# Changing a minibinder against a DUF2116 family Zn-ribbon protein

The target is a DUF2116 family Zn-ribbon domain-containing protein from Chitinophagaceae.

Target sequence: MKKKPHRCMSCKKHLTGRVDKKFCDDYCRSAFNNKKYIIERGLIRRVNYLLLKNRRILEALLAGSTSSISIMRNALASKGFQFGFCTHTWHAADGMKYFCCYDHAYSEPQNELLIIIRLHTKATATSIPYSES

Starting binder: SEEEEIEEVLRRIDRLFEEGKAFIEISIELQRLALKDYPLARKVVMRYKGYKSVEELRRKGVKPKGIRFEFTEDGDLIIKKVV

Here is the predicted structure of the unmutated complex.
Amino acid sequence: MKKKPHRCMSCKKHLTGRVDKKFCDDYCRSAFNNKKYIIERGLIRRVNYLLLKNRRILEALLAGSTSSISIMRNALASKGFQFGFCTHTWHAADGMKYFCCYDHAYSEPQNELLIIIRLHTKATATSIPYSES
Amino acid sequence: SEEEEIEEVLRRIDRLFEEGKAFIEISIELQRLALKDYPLARKVVMRYKGYKSVEELRRKGVKPKGIRFEFTEDGDLIIKKVV
């Protein structure tokens, strides 16, 4: 009966010694654990970057004094907006569903037409921490 | 004619205002026009800005709804709802 190959989880070299041995040495153990941490951190940082990028695009379009704007979906996409990356959703009293990037949001009331808004301080304070869906 | 097309679009916009229809319906009309006939959309926007005077709005009984039409530097139509 052949034994399973017993290899270092980091460098993949054959291991000698105890059956429960996972790494050649402390260097391999540290490298393996560090690699996992870097990968996890990289994924989190990428999502945060996309959310921030999306917020900055929406902010620039609204230009301070404007309460809301409409723009075509493809025009927003051409500015580098990444659909599908939002912090939460908000269902407004008017029945519209908003996809929120922190304190800025968009809705698509009809196919291809987007409405972009800045969230009010009350909505921001209430909505963002408690998004349930 | 081109002038007749411009006037027809402007009449549709005025009708939407008179019916109390909101920012979304006007946005739909102009954004679809810009997709279908971009030069006409630009002429309509230019005419709309030059056409709306205080006396004309008062005579018609229509108040401004706080809507502005703009084109970005990239040429995209943006319709703004202002306070």

All structures and binding effects described here were predicted by computer, and none was measured.

## I28P and L77W

The first variant combined I28P and L77W and scored far below the starting design, which remained the template. Ile28, in the binder's second helix, had rested against the target's Gln110 and Leu113, while Leu77, in its second strand, only grazed Ser70 and Ile71. The model could not place the variant with confidence. Proline may have distorted the helix, or tryptophan may have been too bulky.

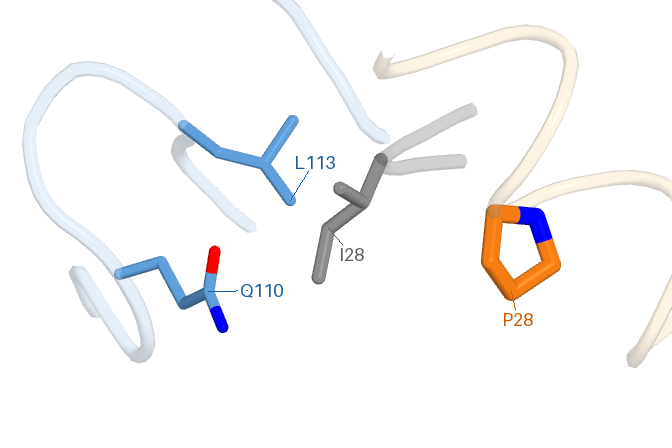
I28P near the target's Gln110 and Leu113, overlaid on the earlier pose, with the old side chain gray, the new one orange and target residues blue. Dashes in these pictures mark polar contacts in a single prediction; some don't hold up in repeat predictions, and the text doesn't count them.

## I24L and K80R

Together, I24L and K80R were expected to enhance affinity. In the second helix, Leu24 kept isoleucine's contact with the target's Pro109 but traded Met96 for Ile115. On the second strand, Arg80 lay against the target's Thr66 and Ile69, as lysine had, and added a hydrogen bond to the backbone of Leu61. Arginine's longer reach and extra donors plausibly suit that backbone, though either change could explain the gain. This variant became the template.

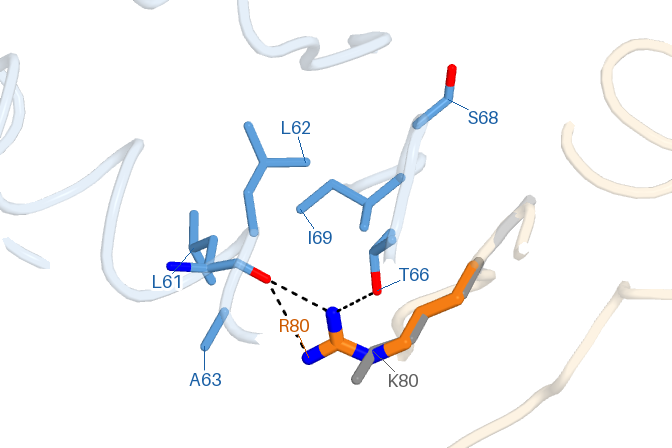
K80R with the target's Leu61, Thr66, Ile69 and their neighbors.

## Q31Y and I79Y

The calculation strongly disfavored Q31Y with I79Y. The binder's helical Gln31 had hydrogen-bonded to the target's Ser70, including its backbone, and leaned on Met72 and Leu113. Its strand residue Ile79 had paired with Ser70 backbone to backbone. No reliable binding pose emerged, perhaps because the aromatic rings crowded this shared site.

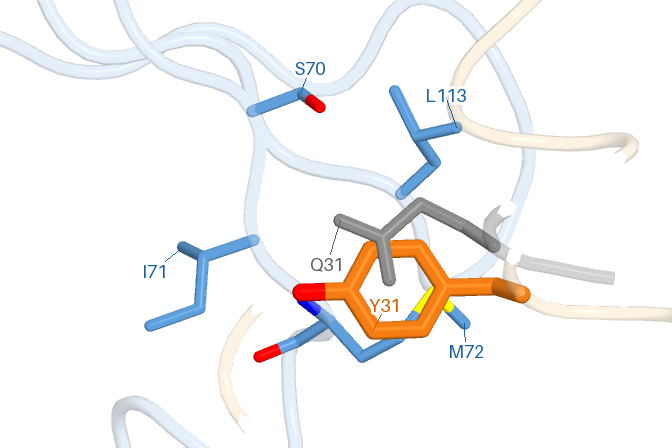
Q31Y overlaid on the earlier pose, beside the target's Ser70, Met72 and Leu113.

## L35F and L77I

With L35F and L77I, the binder was less likely to bind, by the model. Phe35, in the second helix, touched the target's Met72 just as leucine had, and Ile77 stayed marginal. Elsewhere, the binder's Ile28 lost Leu113, Gln31 lost one hydrogen bond to Ser70, and Arg80 left Thr66 while gaining a bond to the Leu62 backbone. The new shapes may have nudged their neighbors out of position.

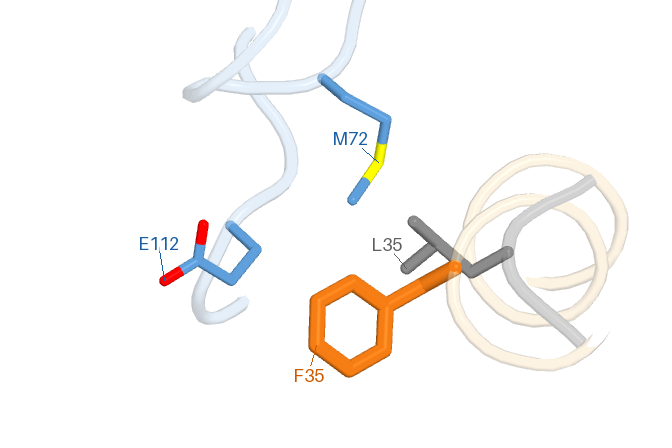
L35F beside the target's Met72 and Glu112.

## F23T and L24M

Pairing F23T with L24M was expected to reduce affinity sharply. In the binder's second helix, Phe23 had covered the target's Ser68, Ile69 and Ile115, with Leu24 alongside on Pro109 and Ile115. The variant had no dependable placement. Small, polar threonine probably could not replace the ring's broad surface, although the flexible methionine may also have contributed.

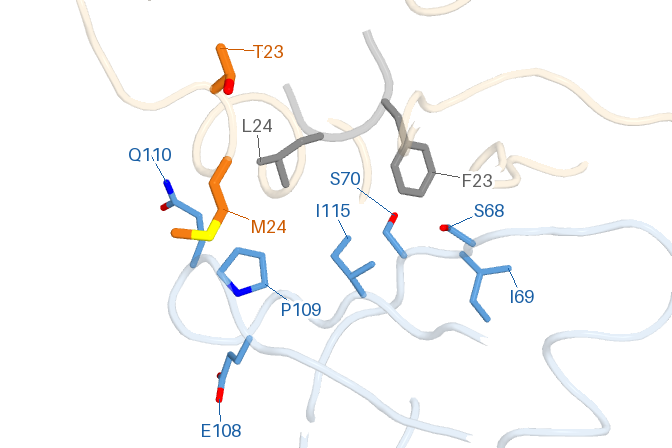
F23T and L24M overlaid on the earlier pose, near the target's Ser68, Ile69, Pro109 and Ile115.

## I79E and R80H

The variant carrying I79E and R80H scored far below the template. It adopted a different pose, with Glu79 forming a salt bridge to the target's Arg46 in place of the backbone pairing with Ser70. The shorter His80 held no stable contact, giving up Leu61, Thr66 and Ile69. A new charge pair apparently did not compensate for the lost strand contacts.

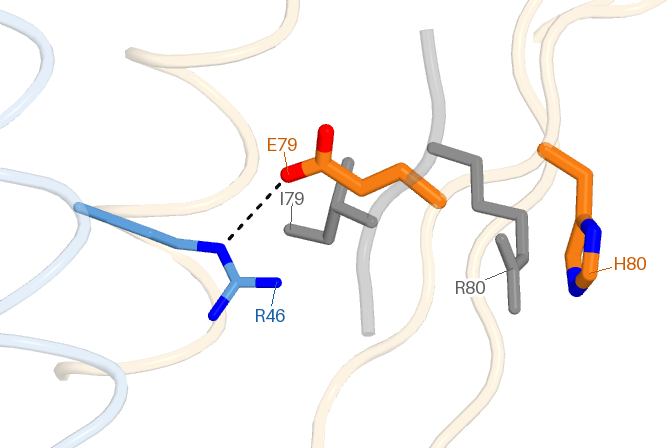
I79E and R80H with the target's Arg46, the old binder overlaid on the new pose.

## L30M and K81E

L30M plus K81E made binding more likely, by the model, and both changes entered the template. Position 30, in the second helix, had no lasting target contact before or after. On the strand, Glu81 preserved lysine's backbone bonds to the target's Ser67 and Ser68 and added a hydrogen bond to Ser67, though the binder's Ile78 lost touch with Ile69. A carboxylate is a good partner for a serine hydroxyl, which may have helped, but the changes were not separated.

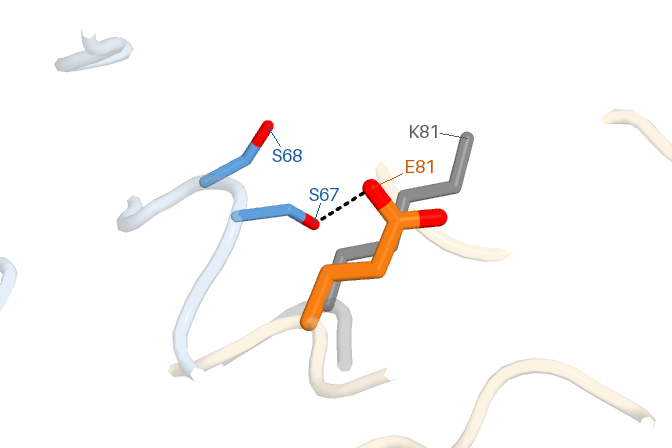
K81E beside the target's Ser67 and Ser68.

## F23K and V83T

F23K with V83T was heavily disfavored by the calculation. The binder's Phe23 had spread across the target's Ser68, Ile69, Ser70 and Ile115, and its terminal Val83 had made a backbone bond with Ser65. The model found no convincing complex. Since threonine can make the same backbone bond, replacing the ring with a charged chain seems the likelier cause.

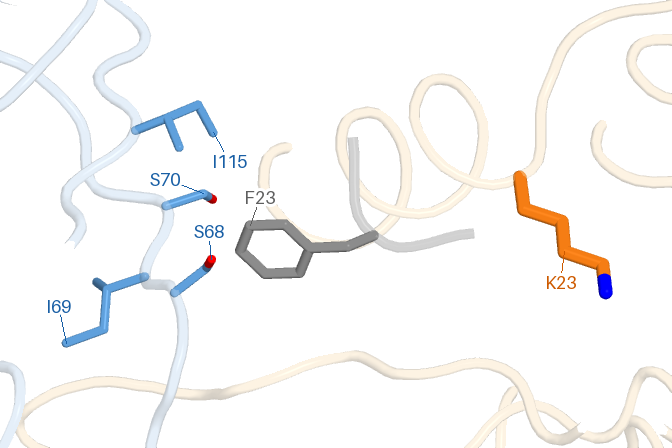
F23K overlaid on the earlier pose, near the target's Ser68, Ile69, Ser70 and Ile115.

## F23A and I79F

A variant with F23A and I79F was much less likely to bind, by the model. Its position on the target was uncertain. Alanine removed the ring that had covered the target's Ser68 to Ser70 and Ile115, while a new ring arrived at the strand position paired with Ser70. Moving aromatic bulk from helix to strand evidently did not preserve the predicted fit.

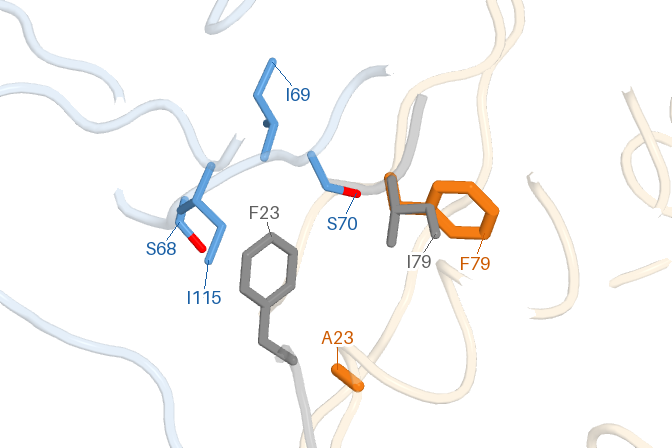
F23A and I79F near the target's Ser68, Ile69, Ser70 and Ile115.

## G20E and Y38K

G20E and Y38K together scored above the template and were carried forward. Neither the binder's loop position 20 nor position 38, in its third helix, touched the target consistently before or after. The binder's Ser27 even lost its hydrogen bond to the target's Ser70. The contacts do not explain this gain, which might reflect an effect on the binder's own fold.

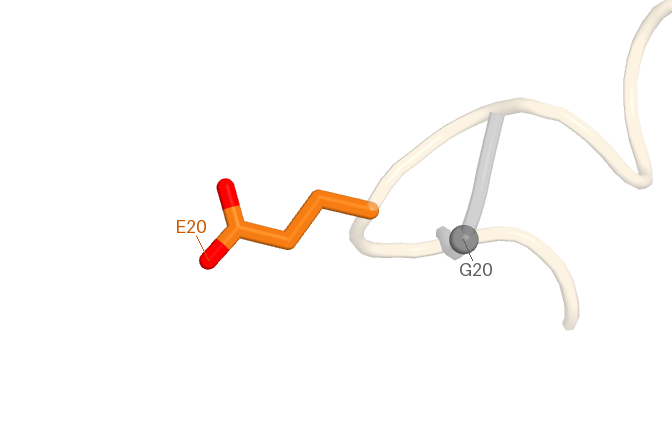
G20E, with no target residue close enough to be drawn.

## Q31R and D76G

A large reduction in affinity was expected from Q31R with D76G. Arg31 still lay against the target's Met72 and Leu113 but made neither of glutamine's hydrogen bonds to Ser70. On the second strand, Gly76 gave up aspartate's contact with the target's Ala75, and the binder's Arg32 lost its bond to Gln110. Arginine may have fitted poorly, and glycine may have loosened the strand.

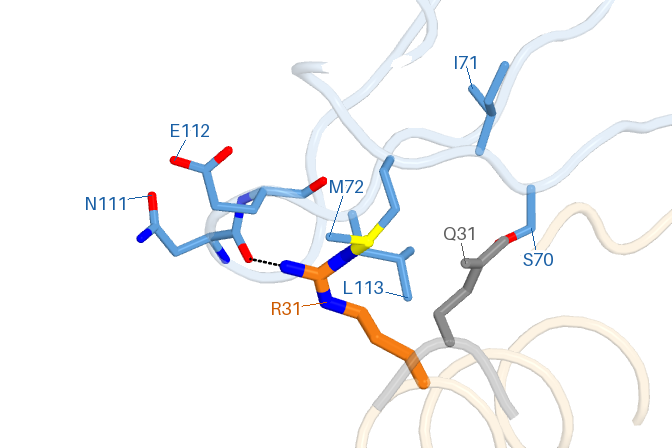
Q31R among the target's Ser70, Met72, Leu113 and nearby residues.

## I28M and Q31N

The calculation disfavored I28M with Q31N. The binder's Met28 kept isoleucine's contact with the target's Gln110, but Asn31 retained only Met72, losing Ser70 and Leu113. The binder's Ser27 regained its bond to Ser70, while Arg32 lost its bond to Gln110. Asparagine is one carbon shorter than glutamine and probably could not span the site.

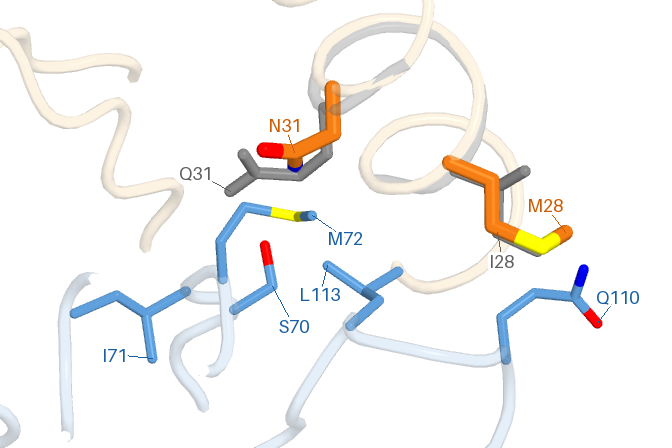
I28M and Q31N with the target's Ser70, Met72, Gln110 and Leu113.

## F23I and L77F

Combining F23I and L77F left the binder far less likely to bind, by the model. No trustworthy pose was found. Isoleucine is hydrophobic but lacks the flat face that Phe23 had laid over the target's Ser68 to Ser70. The ring at position 77 could also have disturbed the binder's strand, so nonpolar character alone seemed insufficient at one or both sites.

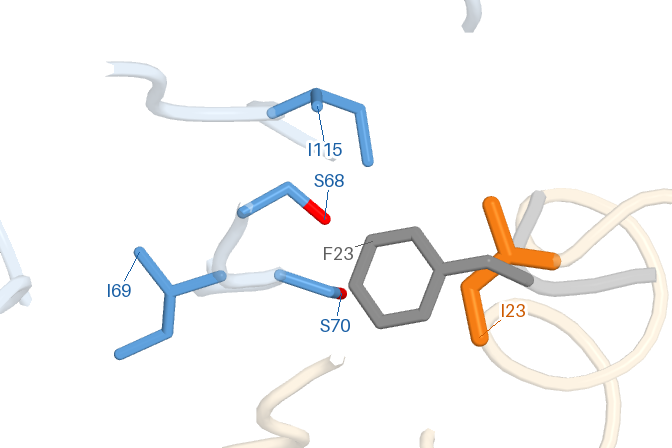
F23I near the target's Ser68, Ile69, Ser70 and Ile115.

## D76N and L77Q

D76N with L77Q scored well below the template, a large drop. The binder's Asp76 had touched the target's Ala75, and Leu77 had only brushed Ser70 and Ile71, yet the variant could not be placed reliably. Such sparse contacts hardly explain the result. Leucine may instead have supported the binder's own packing, a role poorly suited to polar glutamine.

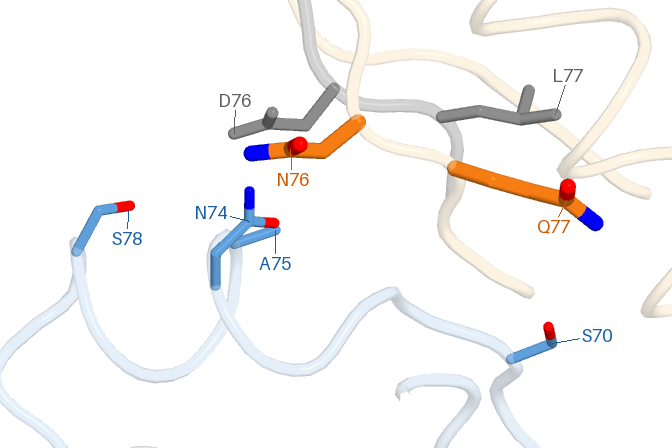
D76N and L77Q overlaid on the earlier pose, near the target's Ser70, Asn74, Ala75 and Ser78.

## Q31M and V82S

The variant with Q31M and V82S scored about level with the template, which was kept. Met31 gave up the hydrogen bonds but nestled against the target's Ser70, Ile71, Met72 and Leu113. Ser82, like valine, stayed at the fringe of the strand interface. The binder's Ser27 regained its Ser70 bond, while Leu24 lost Ile115 and Arg32 lost its Gln110 bond. Methionine is close to glutamine in length, so its packing may have offset the missing polar contacts.

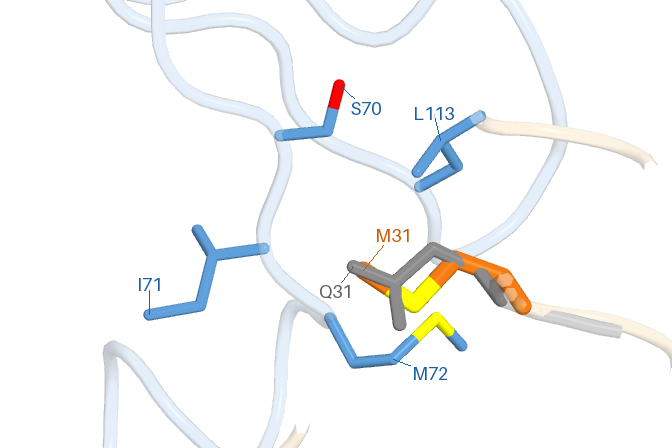
Q31M against the target's Ser70, Ile71, Met72 and Leu113.

## R80K and E81K

Restoring both original lysines, through R80K and E81K, was expected to reduce affinity greatly. Lys80 still touched the target's Thr66 and Ile69 but lacked the bond to the Leu61 backbone. Lys81 kept the strand pairing with Ser67 and Ser68. The binder's Phe23 lost Ser70, while Ser27 bonded to it again. These modest shifts only partly account for so large a fall, though it agreed with the earlier gains involving Arg80 and Glu81.

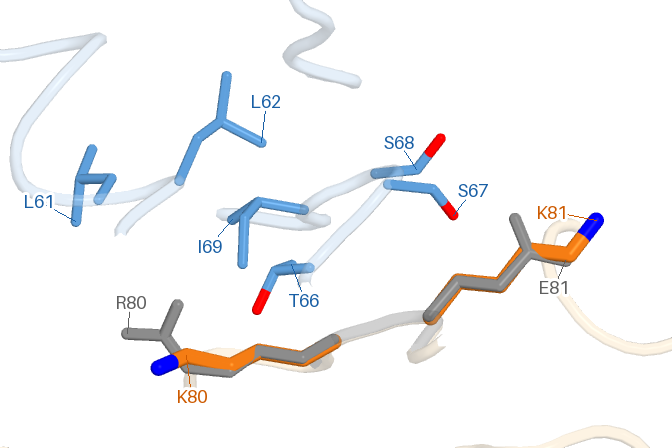
R80K and E81K with the target's Leu61, Thr66, Ser67, Ser68 and Ile69.

## L24P and R80K

L24P with R80K was strongly disfavored by the calculation. The binder's Pro24 lost leucine's contacts with the target's Pro109 and Ile115, and Lys80 again lacked the Leu61 bond. Both the helix and the strand thus gave up a hold on the target, and proline may also have strained the helix.

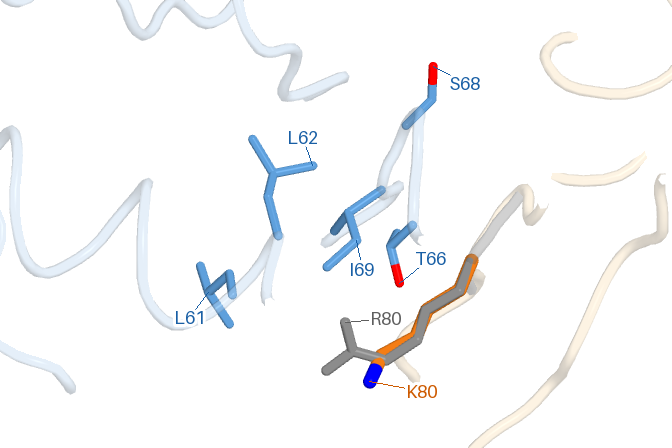
R80K near the target's Leu61, Thr66 and Ile69.

## Q31E and E81L

Q31E with E81L scored far below the template. The model gave no credible arrangement for the pair of proteins. Unlike the binder's Gln31, glutamate cannot donate a side-chain hydrogen bond around the target's Ser70, and it would put a charge beside Met72 and Leu113. Leucine at position 81, meanwhile, offered no polar group to the target's Ser67 and Ser68. Either mismatch could have mattered.

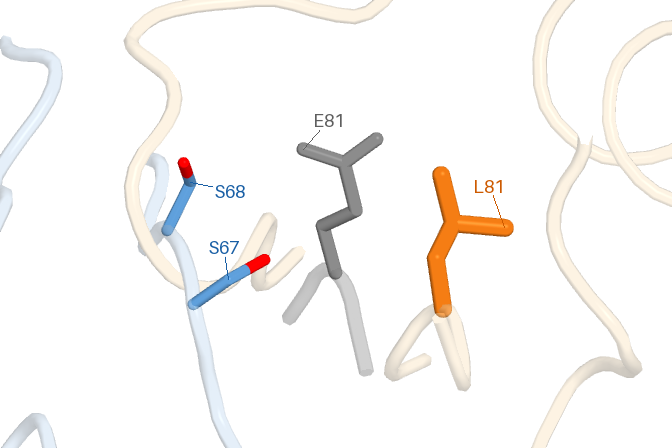
E81L overlaid on the earlier pose, beside the target's Ser67 and Ser68.

## The final design and what the predictions favor

The best design was the template carrying G20E, I24L, L30M, Y38K, K80R and K81E. It scored far above the starting design, with a confidently predicted interface.

Final binder: SEEEEIEEVLRRIDRLFEEEKAFLEISIEMQRLALKDKPLARKVVMRYKGYKSVEELRRKGVKPKGIRFEFTEDGDLIIREVV

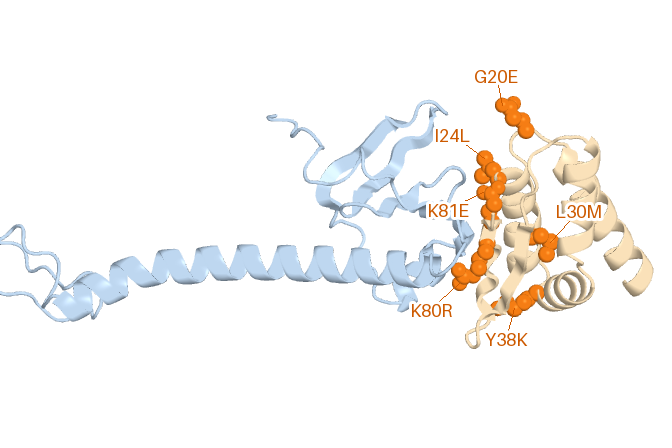
The final complex, with the target pale blue, the binder pale orange and side chains that differ from the start shown as orange spheres.

Because changes came in pairs, preferences at single positions remain inferences. The predictions favor a binder strand whose positions 79 and 81 pair with the target's backbone at Ser70, Ser68 and Ser67. Along that strand, they favor Ile78 against the target's Ile71, isoleucine at 79, arginine at 80 to reach the Leu61 backbone, and glutamate at 81 beside the serines.

On the binder's helix, they favor the ring of Phe23 over the target's Ser68 to Ser70, and an aliphatic residue such as Leu24 against Pro109 and Ile115. Ile28 and Arg32 meet the target's Gln110. Position 31 appears to need a neutral, unbranched side chain long enough to span Ser70, Met72 and Leu113, with glutamine or possibly methionine fitting.

The predictions argue against proline in this helix, replacing Phe23, and charged, short or aromatic residues at 31. They also disfavored every variant that replaced Asp76, Leu77 or Ile79, so even a residue with as little target contact as Leu77 is best kept.